# A Minibinder Interface with a Putative Quinol Monooxygenase

The target was a putative quinol monooxygenase from an unclassified *Mucilaginibacter*.

Target sequence: MEPLVLLIKFTANAGNKKEFKRLLMELFEAISKEPTFVNAILHEGVQQPDEILVYETWNETLENFLKVQMVKPYRALYEKALTALNVTRELSVYTPFASWVAEVPNRKLL

Starting binder: DDFDEKFRDAVEQLFKIFMNFIREIFLDYKEALKKAKHHHGDGGLSKKDRKKLFKKFIRALKNEIRYFLELLRILFRLHKRRREE

Co-folded model of the target and the binder:
Amino acid sequence: MEPLVLLIKFTANAGNKKEFKRLLMELFEAISKEPTFVNAILHEGVQQPDEILVYETWNETLENFLKVQMVKPYRALYEKALTALNVTRELSVYTPFASWVAEVPNRKLL
Amino acid sequence: DDFDEKFRDAVEQLFKIFMNFIREIFLDYKEALKKAKHHHGDGGLSKKDRKKLFKKFIRALKNEIRYFLELLRILFRLHKRRREE
Repeated sequence: MEPLVLLIKFTANAGNKKEFKRLLMELFEAISKEPTFVNAILHEGVQQPDEILVYETWNETLENFLKVQMVKPYRALYEKALTALNVTRELSVYTPFASWVAEVPNRKLL
Repeated sequence: DDFDEKFRDAVEQLFKIFMNFIREIFLDYKEALKKAKHHHGDGGLSKKDRKKLFKKFIRALKNEIRYFLELLRILFRLHKRRREE
């Protein structure tokens, strides 16, 4: 099964950004426990400080993601919060074709 | 065949998700109107307050439609690729 990569660019004004970051961290705490979750990295824009970029990888198809993940109750609460905070988003989907992860020489000690 | 059936099921599921999000946006708007009326007590909502709530509702609706269309385009793109393979 090919991994699913979602890139989501959020725009949250300075008045709402702190609260939105908190909500995102709560969301990813919940979804990081899902069996098909691989990883996620949350980024703040350097040139565009109102932007937050989420890079997330799932070991499942987009079709199954819609069926299983998008219907989770904690996502409904998150969607309501997005509306309340007037946060906008743009979604892009990618399929990875190569990856590298740096190995820590002392991983055997941990 | 199996690819076409899976594609149709995914589109149907996306519509169900979209309709649920749209319903929630309408419910939030109704609740906001209700709360604003109780806060004013005597006179109900001013035209200015109604316009502000309506603008927030329309913005939320537009954002959700945009998100739905992006997902739909992605589903079509993926289906096209699978048929070419």

All structures and binding outcomes here were computed, not measured.

## The helix 2 face

Y67D+L75F appeared, in the prediction, to impair binding severely. In the starting binder, Tyr67 lay against the target's strand residues Arg89 and Leu91, and Leu75 against its helical Leu62, Glu63 and Leu66. The mutant could not be placed reliably, and neither mutation could be blamed alone. The start remained the incumbent, the best design so far.

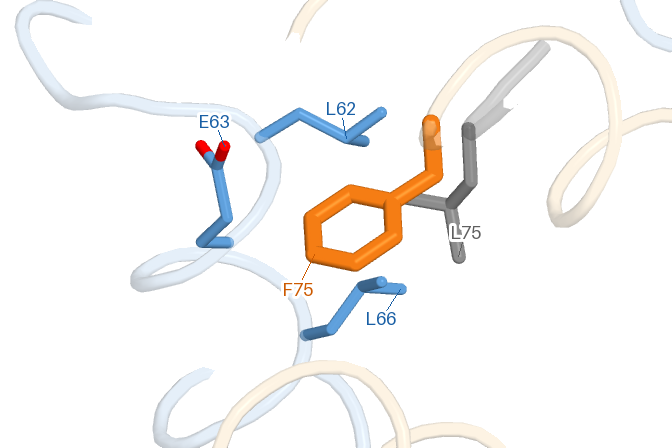
L75F is shown with the old side chain gray, the new one orange, and target Leu62, Glu63 and Leu66 blue. Here and below, any dashes link polar atoms that lie close in one sampled model; the text goes by what most predictions agree on, which may be fewer bonds.

The binder with L75F alone was predicted to underperform the incumbent and was dropped. No reliable bound structure emerged, but a rigid aromatic ring may have fitted poorly where leucine had met the target helix.

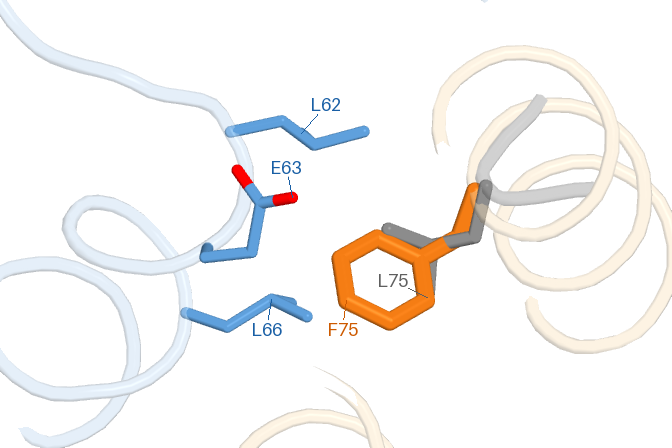
L75F is shown beside target Leu62, Glu63 and Leu66.

The computed outcome of Y67D+R83K was essentially no change, so the incumbent stayed. Binder Asp67 formed a salt bridge with target Arg89, while binder Glu64 lost its own bridge to that arginine, suggesting that one acid had merely replaced another. Binder position 83 made no lasting contact with either side chain.

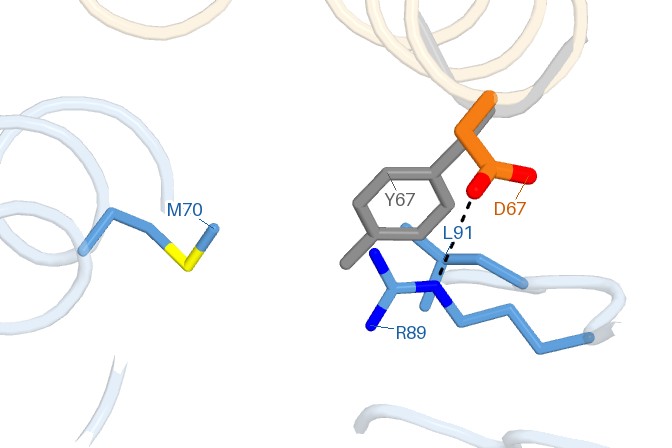
Y67D is shown near target Met70, Arg89 and Leu91.

## Helix 1 and the hydrophobic contacts

E24M was expected to leave the binder about as able to bind, and was not kept. Binder Glu24 had formed a salt bridge with target Lys80, which methionine only grazed. The bridge seemed dispensable, perhaps because binder Asp28 also paired with that lysine.

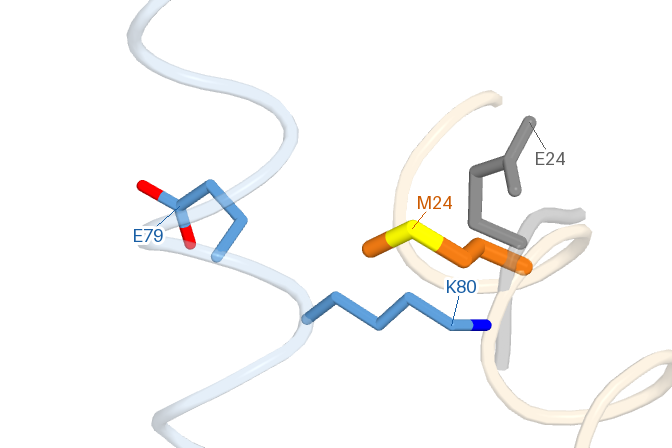
E24M is shown beside target Glu79 and Lys80.

Given L14N+F21V, predicted binding dropped steeply, and the design was discarded. Binder Leu14 had rested on target Leu66, and binder Phe21 on target Glu79. Making one polar and the other smaller plausibly eroded the packing of helix 1, but the complex was too uncertain to show this, and the two effects were not separated.

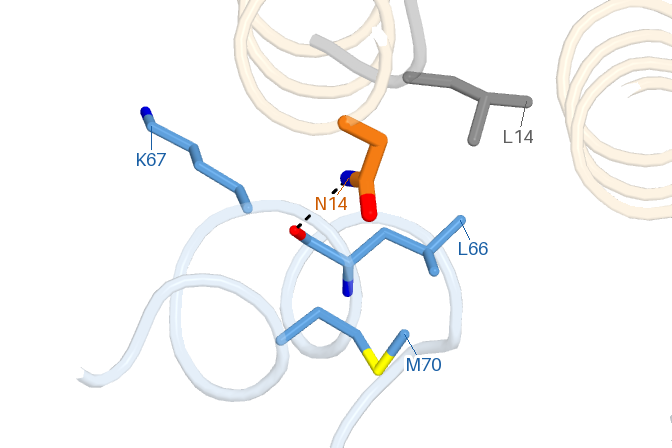
L14N is shown near target Leu66, Lys67 and Met70.

In the L75E variant, the binder's modelled hold was far weaker, and the incumbent stood. Although no dependable structure resulted, leucine's contacts suggested a reason: glutamate would put a charge against the target's nonpolar Leu62 and Leu66, next to its similarly charged Glu63.

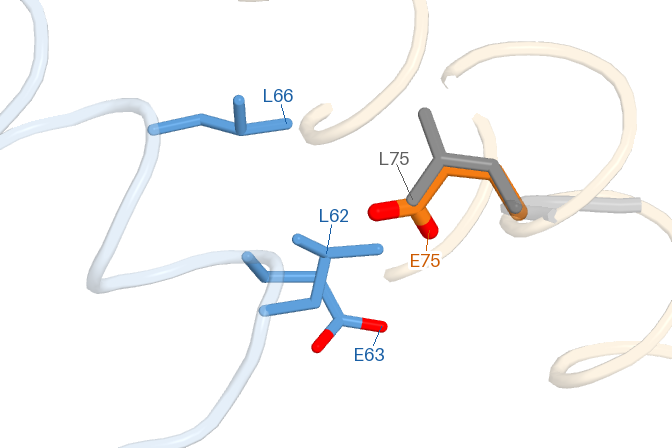
L75E is shown with target Leu62, Glu63 and Leu66.

Y67M appeared to have no real effect on predicted binding and was not adopted. Methionine covered target Arg89 and Leu91 as tyrosine had, and binder Ala60 settled against target Thr83. The aromatic ring and its hydroxyl therefore seemed unnecessary for this packing.

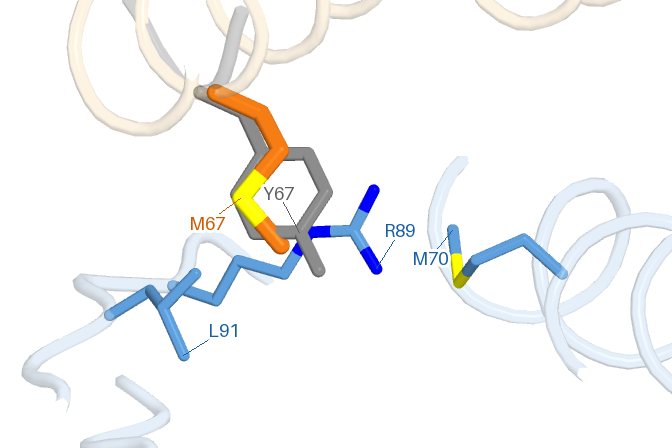
Y67M is shown near target Met70, Arg89 and Leu91.

## The ends and middle of helix 2

The binder with R59L+A60L+R82K was computed to underperform the incumbent and was set aside. Originally, the binder's Arg59 leaned on target Asn86, its Ala60 brushed target Thr83, and its Arg82 formed a salt bridge with target Glu63. Leucines might have suited that polar surface poorly, or lysine might have lacked reach, but without a trustworthy structure the cause stayed open.

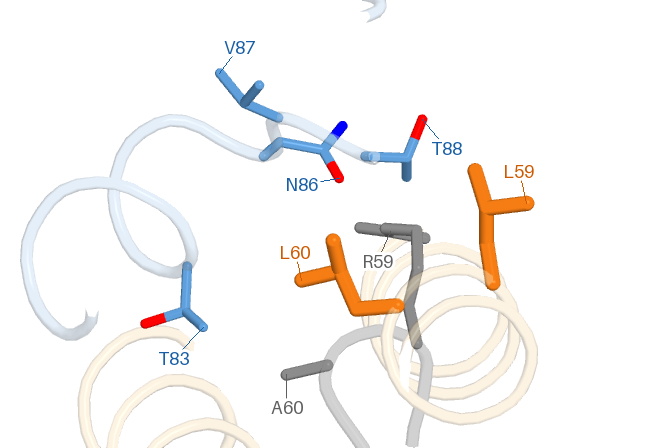
R59L+A60L is shown beside target Thr83, Asn86, Val87 and Thr88.

The predicted outcome of E64H+L71F was an improvement, making this design the incumbent. Binder Glu64 had paired with target Arg89 but also sat near the negative charge of target Glu79; histidine instead hydrogen-bonded to target Thr83. Binder Leu71 had packed against target Leu91, whereas phenylalanine also reached the target's Leu62, Leu66 and Met70. Reduced repulsion, fuller hydrophobic packing or both may have outweighed the lost contacts, which included binder Glu24's salt bridge.

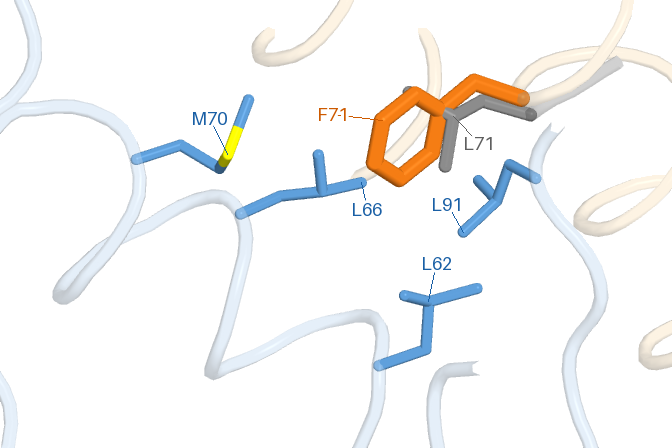
L71F is shown among target Leu62, Leu66, Met70 and Leu91.

K55Q was predicted to leave the binder about as able to bind as the new incumbent, and was not retained. Neither lysine nor glutamine touched the target consistently, so the charge there probably mattered little.

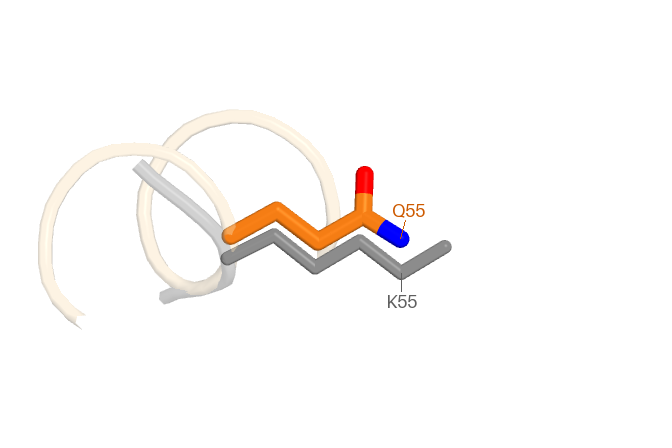
K55Q is shown with no target residue close enough to draw.

Given L75A, computed binding dropped, and leucine was kept. Binder Leu75 had lain against target Leu62 and Leu66, while alanine scarcely reached the former. A new hydrogen bond from binder Arg59 to target Asn86 apparently could not repay the lost nonpolar contact.

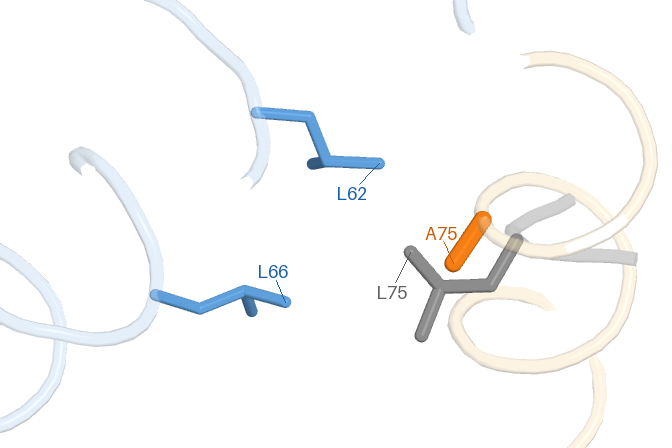
L75A is shown beside target Leu62 and Leu66.

## Along the target's strand and loop

In the E70N variant, the binder's predicted hold was stronger, and it became the incumbent. Binder Glu70 had pressed against another acid, target Glu90. Asparagine kept that packing and a hydrogen bond to the backbone of target Leu91, and also packed against this leucine. Relief of charge repulsion was the likely benefit, although binder Tyr67 and Leu78 lost some packing.

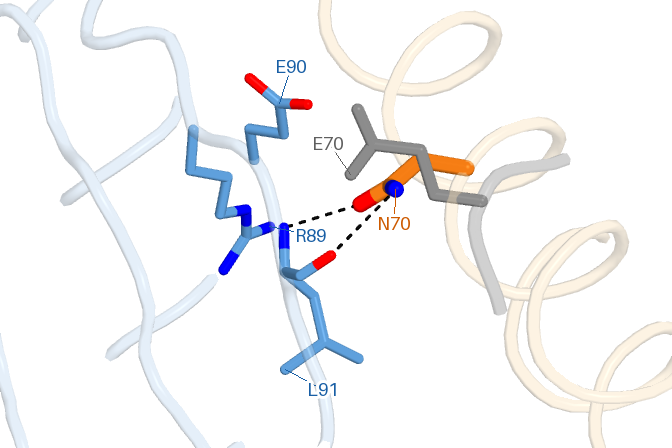
E70N is shown near target Arg89, Glu90 and Leu91.

A10G+Y67D+I74A appeared to improve modelled binding, and all three mutations were carried forward. Binder Asp67 replaced tyrosine's packing on target Arg89 with a salt bridge and also touched target Leu91. Binder Ala74 kept isoleucine's contact with target Val93 but not with Leu91, while binder position 10 only skimmed target Glu63 and Leu66, before and after. The salt bridge may have counted for more with binder Glu64 gone, though this design alone could not assign credit.

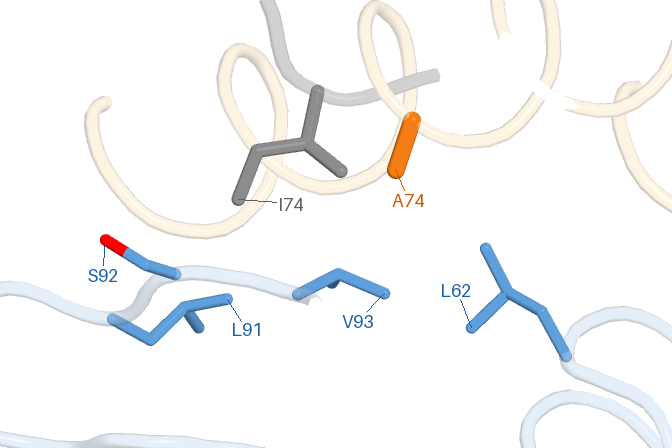
I74A is shown with target Leu62, Leu91, Ser92 and Val93.

The binder with N70H roughly matched the incumbent in predicted binding, so asparagine stayed. Both side chains hydrogen-bonded to target Glu90 and touched target Leu91. Histidine lost the bond to that leucine's backbone but added packing on the glutamate, whose salt bridge to binder Arg66 disappeared. Avoiding a negative charge here seemed to matter more than the exact bonds.

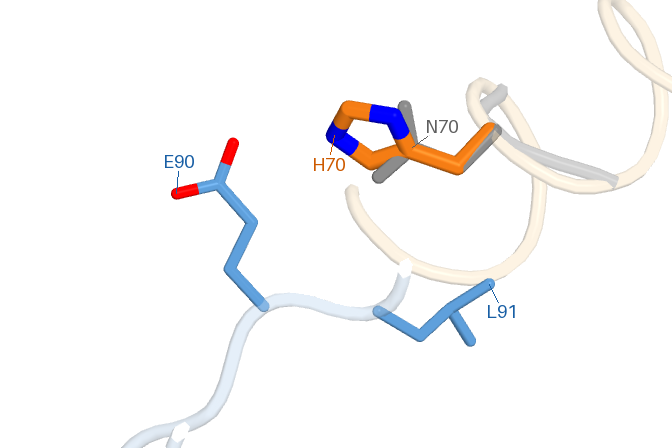
N70H is shown beside target Glu90 and Leu91.

Given R59N, predicted binding rose, and this design took over as incumbent. Asparagine preserved arginine's hydrogen bond to target Asn86 and its packing on target Thr88. Nearby, binder Lys56 gained a hydrogen bond to the backbone of target Ala84 and packed on that residue and Asn86. The shorter side chain may have made room for this lysine, offsetting the loss of binder Arg66's salt bridge to target Glu90.

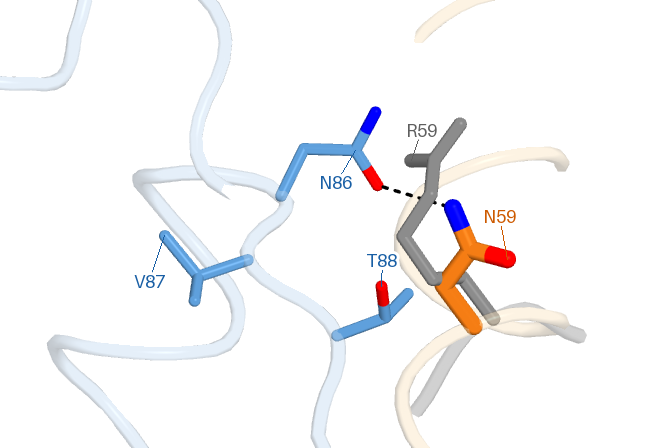
R59N is shown near target Asn86, Val87 and Thr88.

D67Y was expected to leave the binder less able to bind, and aspartate was retained. Tyrosine lay against target Arg89 and Leu91 but could not form aspartate's salt bridge with the arginine. Other contacts vanished too, including binder Asn59's hydrogen bond to target Asn86. This single reversal supported a contribution from binder Asp67 in this background, probably through charge pairing.

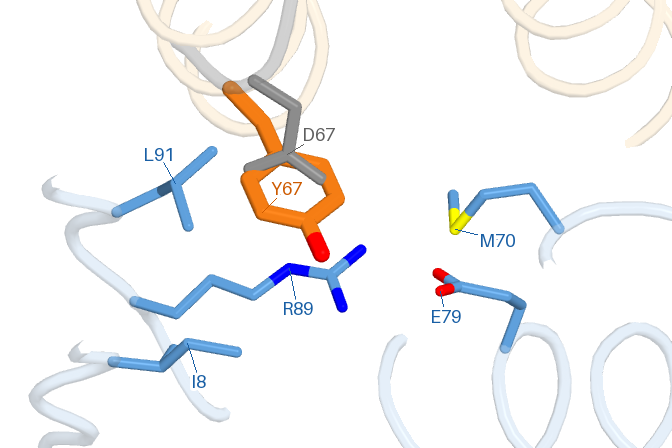
D67Y is shown among target Ile8, Met70, Glu79, Arg89 and Leu91.

## The whole interface

The best design carried A10G+R59N+E64H+Y67D+E70N+L71F+I74A. It was predicted to bind far better than the start, with a confidently modelled interface.

Final binder: DDFDEKFRDGVEQLFKIFMNFIREIFLDYKEALKKAKHHHGDGGLSKKDRKKLFKKFINALKNHIRDFLNFLRALFRLHKRRREE

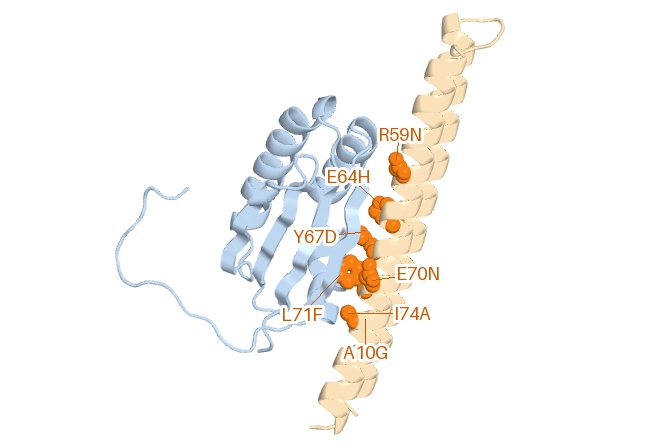
The final complex is shown with the target pale blue, the binder pale orange, and side chains that differ from the start as orange spheres.

The predictions favored nonpolar cover for the target's Leu62, Leu66 and Leu91. Binder position 75 preferred leucine to a larger, smaller or acidic side chain. Binder Phe71 extended this cover, though it arrived together with His64, which removed an acid near target Glu79. The binder's Leu14 and Phe21 seemed worth preserving, since making the first polar while shrinking the second was costly.

Along the target's strand and loop, the predictions favored compatible charges and compact polar side chains. The binder did best with aspartate at 67 facing target Arg89, at least in the later background, asparagine or histidine rather than glutamate at 70 beside target Glu90, and asparagine rather than arginine at 59 by target Asn86. Binder positions 24 and 55 tolerated losing their charges. The main things to avoid were disturbing the packing around target Leu62 and Leu66 and placing acids next to the target's glutamates.